# Design review: a minibinder against a bacterial tautomerase-like protein

The target was a bacterial 4-oxalocrotonate tautomerase-like domain-containing protein, possibly a single domain of it. Its binding site combined helices and neighboring loops.

Target sequence: MPITVHATEGVLSGDAEQQVFAELTHAFLNRHQLVGNAFLTPNVIGEINVIPKGKSFAGGKPNDIVVIELKVPSFALATPEQKQGFVADATEIVSRATGGRHPKERIFVNMVHAIDGLWGIAGTTYTNTDLLDAVGRAG

Starting binder sequence: HKKASEKEARKIYKKMKKELERIEKRVDAGEDDEELENELMSLEAQLRVNLRKPGYGEEFKKKLQRMLETVKELKERLRERMARKAAEAAQ

Modelled complex:
Amino acid sequence: MPITVHATEGVLSGDAEQQVFAELTHAFLNRHQLVGNAFLTPNVIGEINVIPKGKSFAGGKPNDIVVIELKVPSFALATPEQKQGFVADATEIVSRATGGRHPKERIFVNMVHAIDGLWGIAGTTYTNTDLLDAVGRAG
Amino acid sequence: HKKASEKEARKIYKKMKKELERIEKRVDAGEDDEELENELMSLEAQLRVNLRKPGYGEEFKKKLQRMLETVKELKERLRERMARKAAEAAQ
Repeated sequence: MPITVHATEGVLSGDAEQQVFAELTHAFLNRHQLVGNAFLTPNVIGEINVIPKGKSFAGGKPNDIVVIELKVPSFALATPEQKQGFVADATEIVSRATGGRHPKERIFVNMVHAIDGLWGIAGTTYTNTDLLDAVGRAG
Repeated sequence: HKKASEKEARKIYKKMKKELERIEKRVDAGEDDEELENELMSLEAQLRVNLRKPGYGEEFKKKLQRMLETVKELKERLRERMARKAAEAAQ
């Protein structure tokens, strides 16, 4: 489950980046009541993509942005409560990491659900049933 | 440790039960979209993990097992309805 953060250069410091991904991973697992799950925890992965100054836009004009994108199985963040809760968590996590200097109005959270059976880990495809089984066995 | 786990478990149970009740009403009202099935699968994941956790009392595990059975039944009903509708639309 990749969590990708696109952030304009200077919005997040290097130390803040590590803390953001630790907190995003916890928030994701917590919204599913799955904190500590031995299968999911190492498979919630993250990356940061730094957007050069002057190369990010809002309303067609240069501006600083943060986009948090998730690609997850369709049963993850499936309920309205889970969706809203994670969006709120992620926005607050990033806002705190910037010291409140980056406005929440420029923090976006987007979610993409993978088609069933198109989730690959370690050379193996996982259906939603396969993932449920792996999560359930891992405790 | 066990008492703290039981308090947390009761809180989680109440949330899952409330969510299951909302989902069941939507199923009974004739909703049958993929989003509803995905919500049931998310709840199933939580139930299966909690059923394997040590430290829960027998009565609480029985409640979780009954919820899991209800979730599985609802998933099957949705899949059957969606399959029937797809077959009818292909005619």

Three stretches of the target formed the site: Arg31 to Val35, Ser74 to Gln82, and Asn128 to the C-terminal Gly139. The 91-residue helical binder met them mainly through helix 2, with support from helix 1.

All structures and binding changes came from computational prediction, and none was measured experimentally. Each round mutated the working design, meaning the best binder so far, and was judged against it.

## Helix 2 and the center of the site

Round 1 combined Glu39Asn, Ser42Gln and Lys75Glu, and was predicted to weaken binding. On helix 2, Glu39 had rested against target Ala78 and Thr79, while Ser42 had hydrogen-bonded to target Gln82 and the Phe75 backbone. Binder Lys75, on helix 3, had no stable partner. The variant could not be placed reliably, so its contacts were unknown.

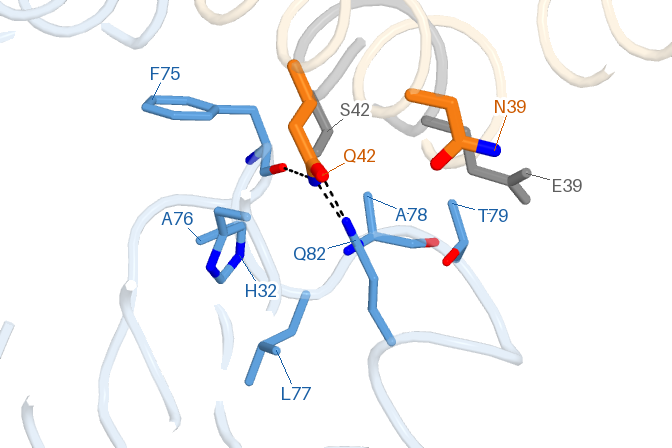
Ser42Gln and Glu39Asn near target Phe75, Ala78, Thr79 and Gln82, with old side chains gray, new ones orange and target residues blue. These views use one predicted model apiece and draw its polar contacts as dashes; some don't hold up in repeat predictions, and the text doesn't count them.

Round 2, Glu39Tyr with Arg48His, was inferior by the score. It changed the side chain facing target Ala78 and Thr79 and removed the arginine that formed a salt bridge with target Asp133. No dependable binding geometry emerged, and neither mutation could be singled out.

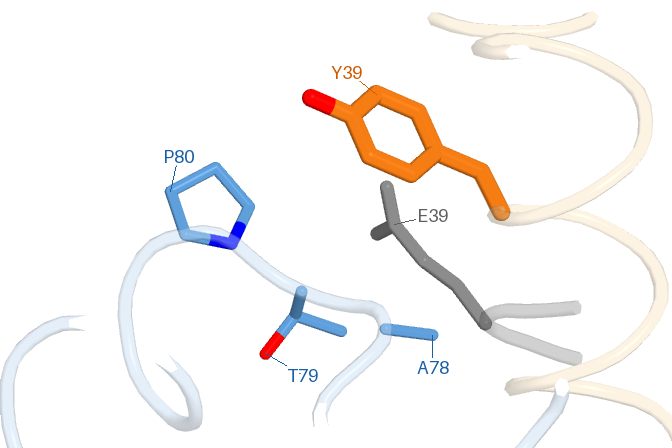
Glu39Tyr beside target Ala78, Thr79 and Pro80.

In round 3, Ala45Arg and Arg48Tyr were predicted to impair binding severely. Binder Ala45 had sat just within reach of target Leu34, Leu132 and Val135. A long, charged arginine probably suited this hydrophobic patch poorly, although the partner of target Asp133 was also replaced and the resulting complex was uncertain.

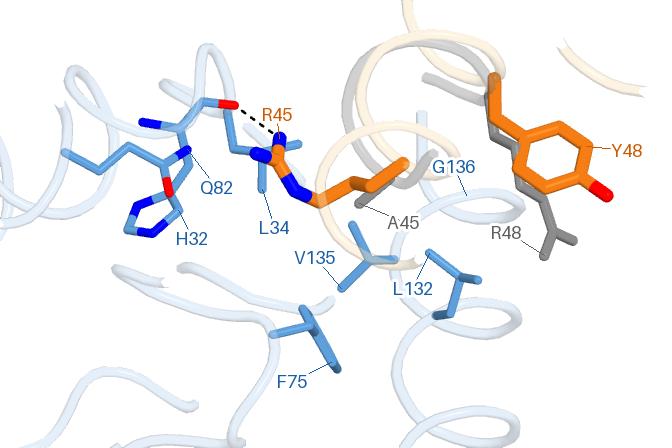
Ala45Arg and Arg48Tyr near target Leu34, Phe75, Leu132 and Val135.

Round 4 tested Glu39Asp alone, giving what was expected to be a much weaker binder. Aspartate kept the charge but was one methylene shorter, suggesting that charge alone did not satisfy the position facing target Ala78 and Thr79. Its low helix propensity may have contributed, but there was no reliable pose to inspect.

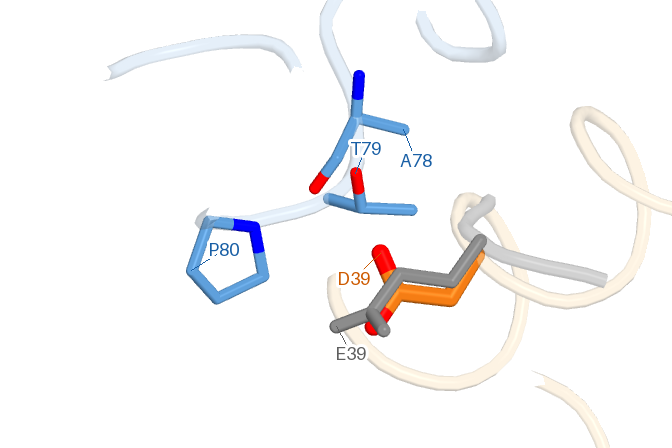
Glu39Asp beside target Ala78, Thr79 and Pro80.

## Around target Gln33 and Gln82

Round 5 paired Met16Asn with Gln46Met and was predicted to strengthen binding. On helix 1, Met16 had lacked a steady contact, whereas Asn16 hydrogen-bonded to target Gln33, as binder Asn50 now did too. Met46 lay against target His32 and Gln33, like the glutamine before it. An amide can both donate and accept hydrogen bonds, and satisfying that of target Gln33 plausibly outweighed packing lost at target Phe75, Thr79 and Arg137. Both mutations entered the working design.

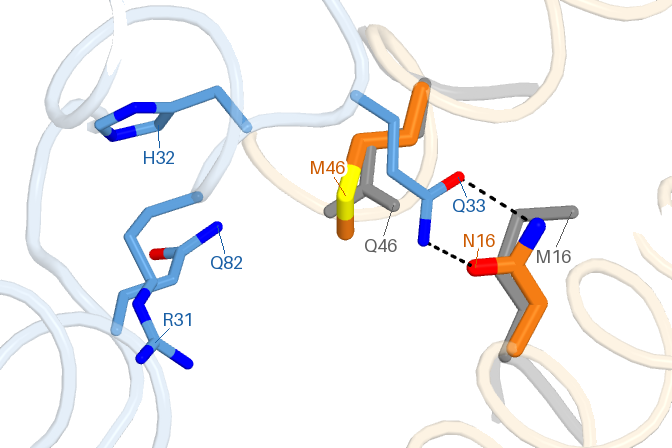
Gln46Met and Met16Asn around target His32 and Gln33.

Ser42Leu, alone in round 6, was predicted to be strongly deleterious. The serine's hydrogen bonds to target Phe75 and Gln82 disappeared, and the binder shifted so that Leu42 met target Leu132. The hydrogen bond to target Ser74 and the salt bridge to target Glu81 also broke. In this background, the larger side chain apparently could not be accommodated in place.

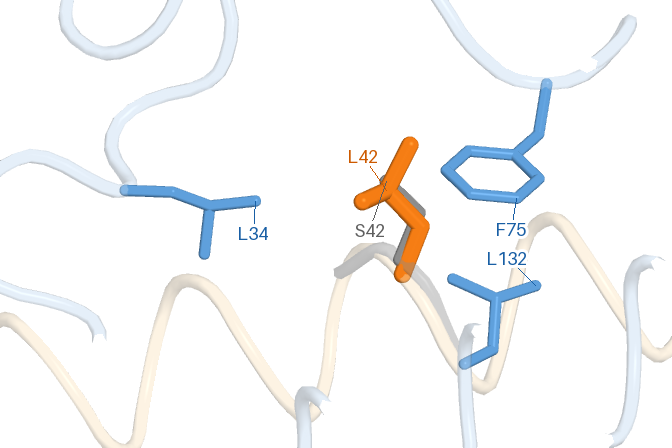
Ser42Leu near target Leu34, Phe75 and Leu132, with the old binder laid onto the new pose.

## The target's C-terminal region and the binder scaffold

Round 7 introduced Arg22Lys, Glu44Asp and Arg52Lys, and was far inferior by the score. Binder positions 22 and 44 lost their respective contacts with target Pro80 and Leu132. Arg52 had hydrogen-bonded to the backbone of target Gly136 and Arg137, but lysine reached only Gly136. The salt bridge from binder Lys15 to target Glu81 also went. Since every charge was conserved, side-chain reach or arginine's multiple hydrogen-bond donors may have mattered.

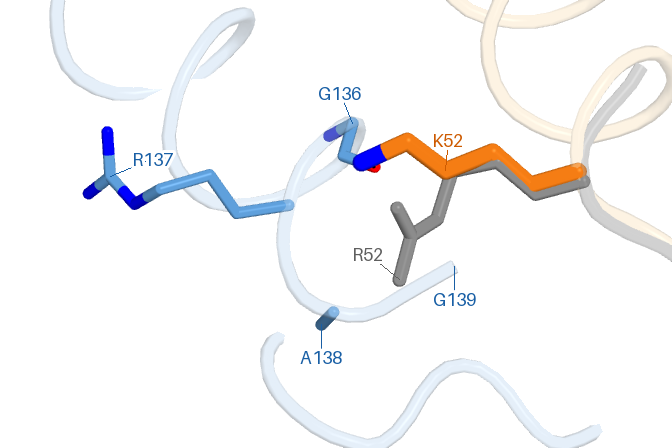
Arg52Lys beside target Gly136, Arg137, Ala138 and Gly139.

Ile12Asn, Asp32Ala and Ala45Leu, together in round 8, were predicted to improve binding. Where alanine had only grazed the surface, Leu45 nestled against target Phe75, Leu132 and Val135. Asn12 made closer contact with target Gln33, while binder loop position 32 stayed out of the interface. Filling the hydrophobic patch was a likely explanation, though it was not tested separately. All three were carried forward.

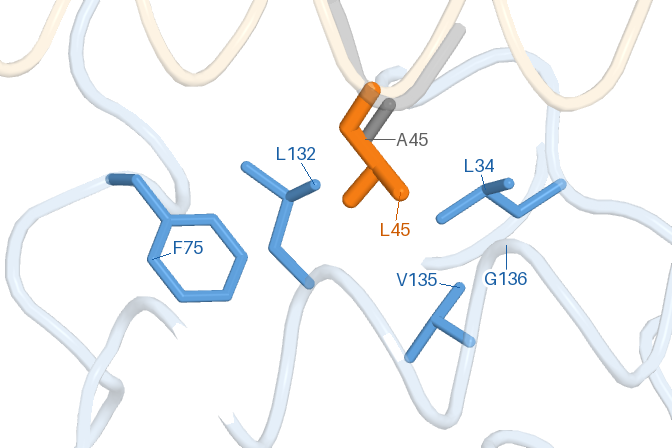
Ala45Leu among target Leu34, Phe75, Leu132 and Val135.

Round 9 made the single mutation Leu64Ala, which was predicted to be beneficial. Neither side chain at this helix 3 position engaged the target, so the contacts did not explain the gain. Ala64 joined the working design.

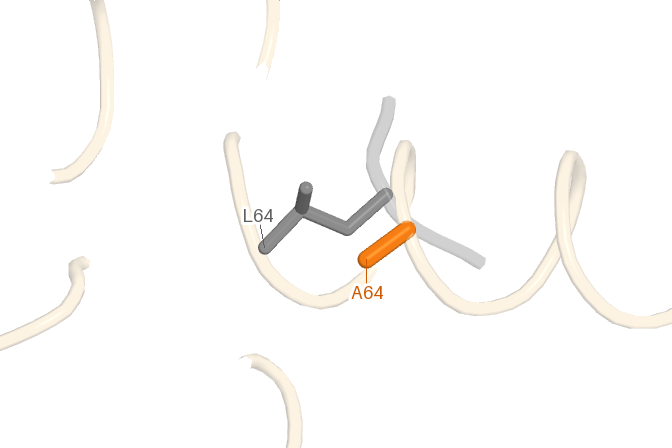
Leu64Ala, with no target residue close enough to be drawn.

Round 10 brought Asn16Tyr, Leu45Ile and Arg48Ile, with a large predicted weakening of binding. Tyr16 still hydrogen-bonded to target Gln33, and Ile45 kept leucine's partners. Ile48 still touched target Leu132 but could not pair with Asp133. Binder Met41 lost target Phe75 and Leu132, and binder Asn12 lost target Gln33, suggesting that the new shapes disturbed their neighbors' packing.

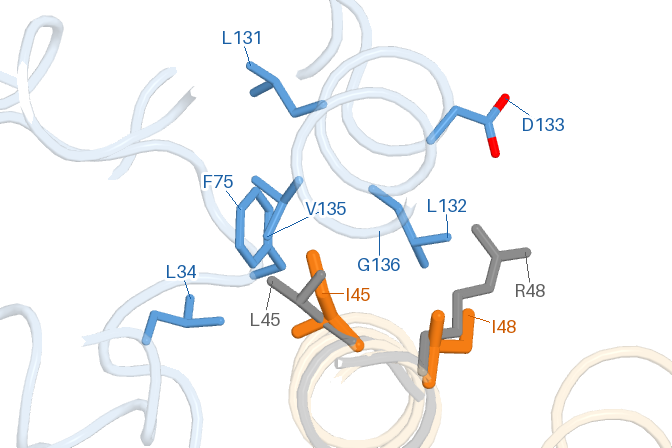
Leu45Ile and Arg48Ile near target Phe75, Leu132, Asp133 and Val135.

## The target loops along helix 2

In round 11, Asn16Arg, Glu39Asp and Ser42Thr were expected to give a far weaker binder. The replaced residues had supplied hydrogen bonds to target Gln33, Phe75 and Gln82, plus packing at target Ala78 and Thr79. The new placement was too uncertain to interpret, though Glu39Asp was a plausible contributor given round 4.

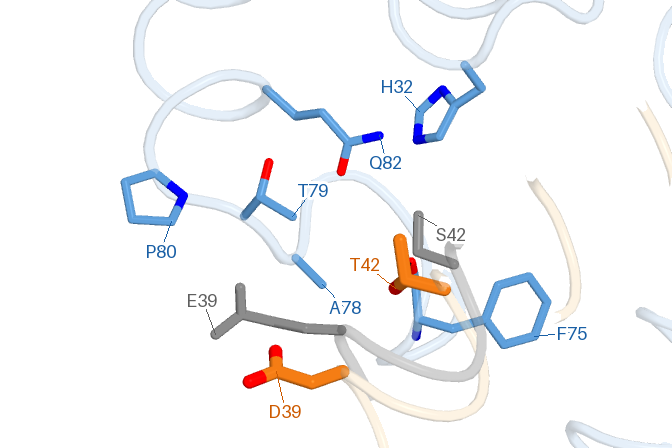
Ser42Thr and Glu39Asp near target Phe75, Ala78, Thr79 and Gln82.

Round 12 combined Arg22Lys with Val49Tyr and was predicted to impair binding. Tyr49 retained valine's contacts with target Leu34 and Gly139 and added a hydrogen bond to the backbone of target Asn37. Lys22 again failed to reach target Pro80. Either that loss or the ring's bulk may have outweighed the added bond.

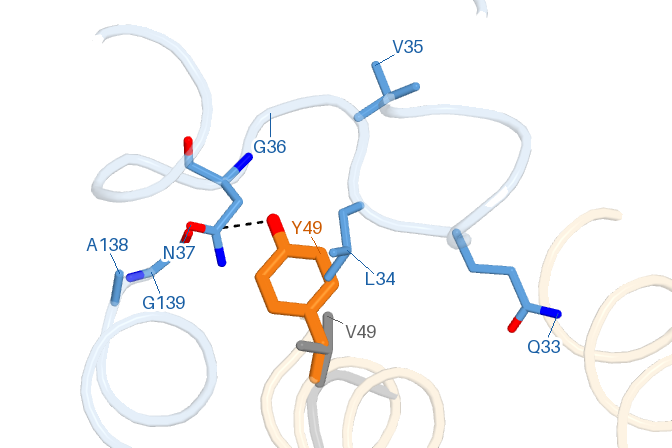
Val49Tyr beside target Leu34, Asn37 and Gly139.

The round 13 variant, with Lys15Tyr, Glu39Ala and Met41Arg, was inferior by the score. Tyr15 leaned on target Glu81, but Ala39 only brushed target Ala78 and Thr79. Met41 had spanned target Phe75, Asn128 and Leu132, whereas arginine kept only Leu132. Thinner packing and a charge beside hydrophobic residues were possible costs.

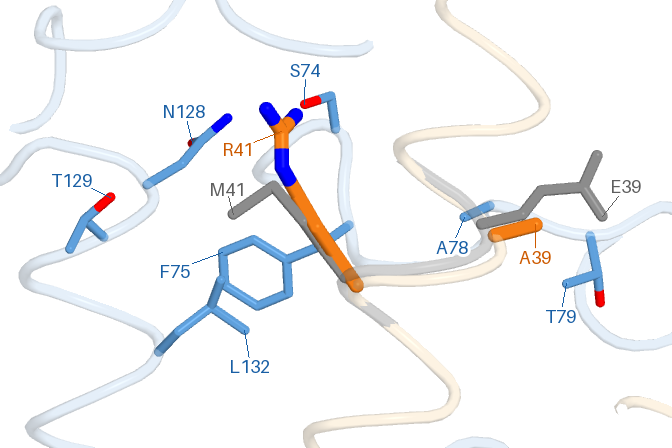
Met41Arg and Glu39Ala near target Phe75, Ala78, Thr79, Asn128 and Leu132.

Round 14 tried Lys15Glu, Glu39Gln and Val49Gly, a set predicted to be neutral. Glu15 gained a hydrogen bond to target Gln33. Gln39, matching glutamate's length, preserved its packing and bonded to the backbone of target Ala78. Gly49 gave up most of valine's contacts, while binder Leu45 reached target Leu34. Gains and losses may have cancelled, and the working design was unchanged.

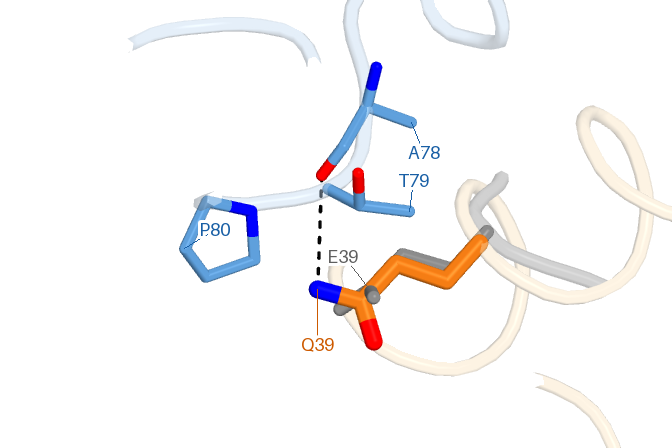
Glu39Gln beside target Ala78, Thr79 and Pro80.

Asn16His, Glu39Phe and Glu44Leu, in round 15, were predicted to be highly deleterious. Phe39 extended its contacts to target Pro80, and position 44 remained marginal. His16 lost the hydrogen bond to target Gln33, while binder Ser42 lost its bond to the backbone of target Phe75. The added nonpolar surface apparently did not compensate.

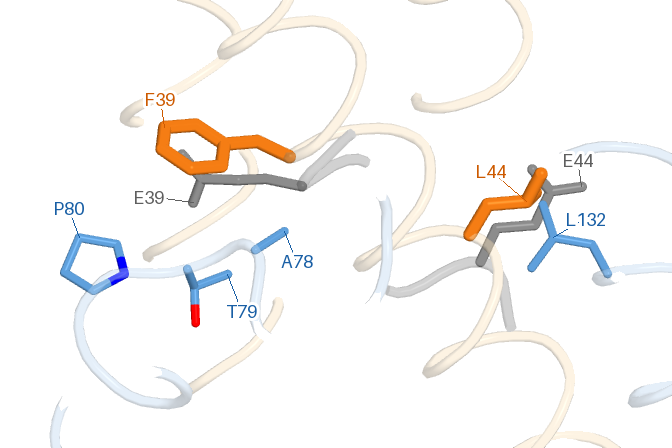
Glu39Phe and Glu44Leu near target Ala78, Thr79, Pro80 and Leu132.

Round 16 combined Asn38His, Glu44Asp and Arg48Glu, left predicted binding about the same, and was not adopted. His38 preserved asparagine's hydrogen bond to target Ser74, while Asp44 and Glu48 had no lasting contacts. The salt bridge to target Asp133 thus seemed dispensable here, perhaps offset by a restored bridge from binder Lys15 to target Glu81.

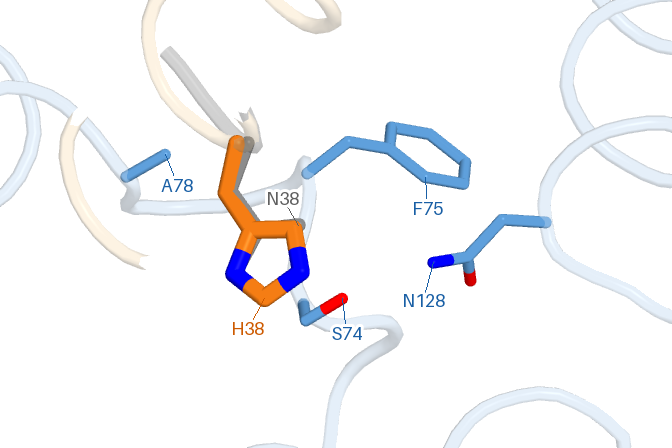
Asn38His near target Ser74, Phe75, Ala78 and Asn128.

## Helix 1 and the adjoining face of helix 2

In round 17, Lys11Arg was predicted to be neutral and was not retained. Neither residue at this helix 1 position held a target contact. Binder Val49 lost touch with target Gly139 at no evident cost.

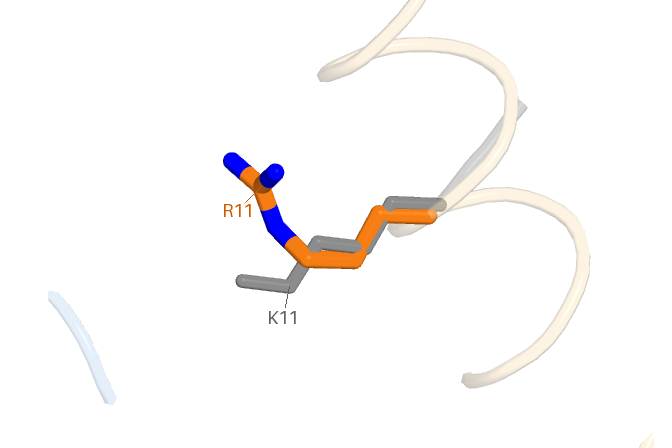
Lys11Arg, with no target residue near enough to be shown.

Round 18 introduced Glu19Leu, Ser42Leu and Val49Gly, was superior by the score, and became the working design. Leu19 turned a glancing contact with target Thr79 into packing, and binder Arg22 formed a salt bridge with target Glu81. Leu42 exchanged serine's hydrogen bonds for close contact with target Ala78 and Gln82. As in round 14, Gly49 largely withdrew from target Leu34 while binder Leu45 engaged it. The contrast with round 6 suggested that leucine at position 42 depended on its surroundings, although which accompanying or intervening mutations allowed it remained unresolved.

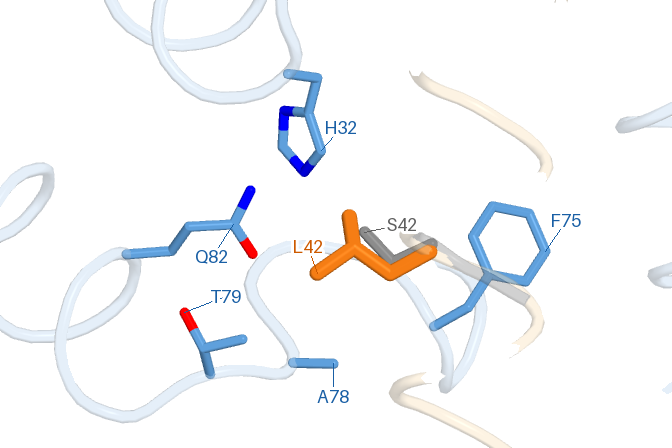
Ser42Leu among target His32, Phe75, Ala78, Thr79 and Gln82.

## The interface as a whole

The round 18 design was the best overall and was predicted to bind far more strongly than the start. It carried Ile12Asn, Met16Asn, Glu19Leu, Asp32Ala, Ser42Leu, Ala45Leu, Gln46Met, Val49Gly and Leu64Ala.

Final binder sequence: HKKASEKEARKNYKKNKKLLERIEKRVDAGEADEELENELMLLELMLRGNLRKPGYGEEFKKKAQRMLETVKELKERLRERMARKAAEAAQ

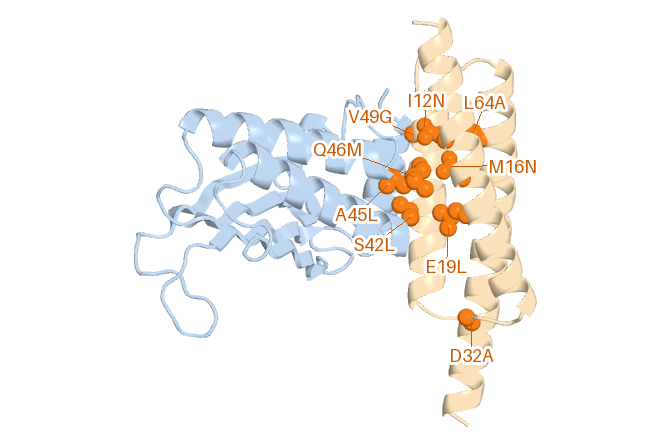
The final complex, with the target pale blue, the binder pale orange and side chains that differ from the start as orange spheres.

The predictions favored a nonpolar center on helix 2. Binder Leu45 covered target His32, Leu34, Phe75, Leu132 and Val135, flanked by binder Met41, Leu42 and Met46, while Leu19 on helix 1 met target Thr79.

Around that center, they favored polar partners. Binder Asn12, Asn16 and Asn50 surrounded target Gln33, and binder Asn38 hydrogen-bonded to target Ser74. Binder Arg22 and Arg48 paired with target Glu81 and Asp133, respectively, though the latter bridge was expendable in one combination. Binder Arg52 and Lys53 donated hydrogen bonds to the target backbone near its C terminus and at Val35.

At binder position 39, the predictions favored glutamate, tolerated glutamine in combination, and clearly disfavored aspartate. Less certainly, because these mutations came in groups, they argued against arginine at 41 or 45, lysine at 22 or 52, and bulky replacements at 16 or 49. Serine or leucine could serve at 42, but leucine was favored only alongside other changes, so a mutation rejected in one background could merit retesting in another.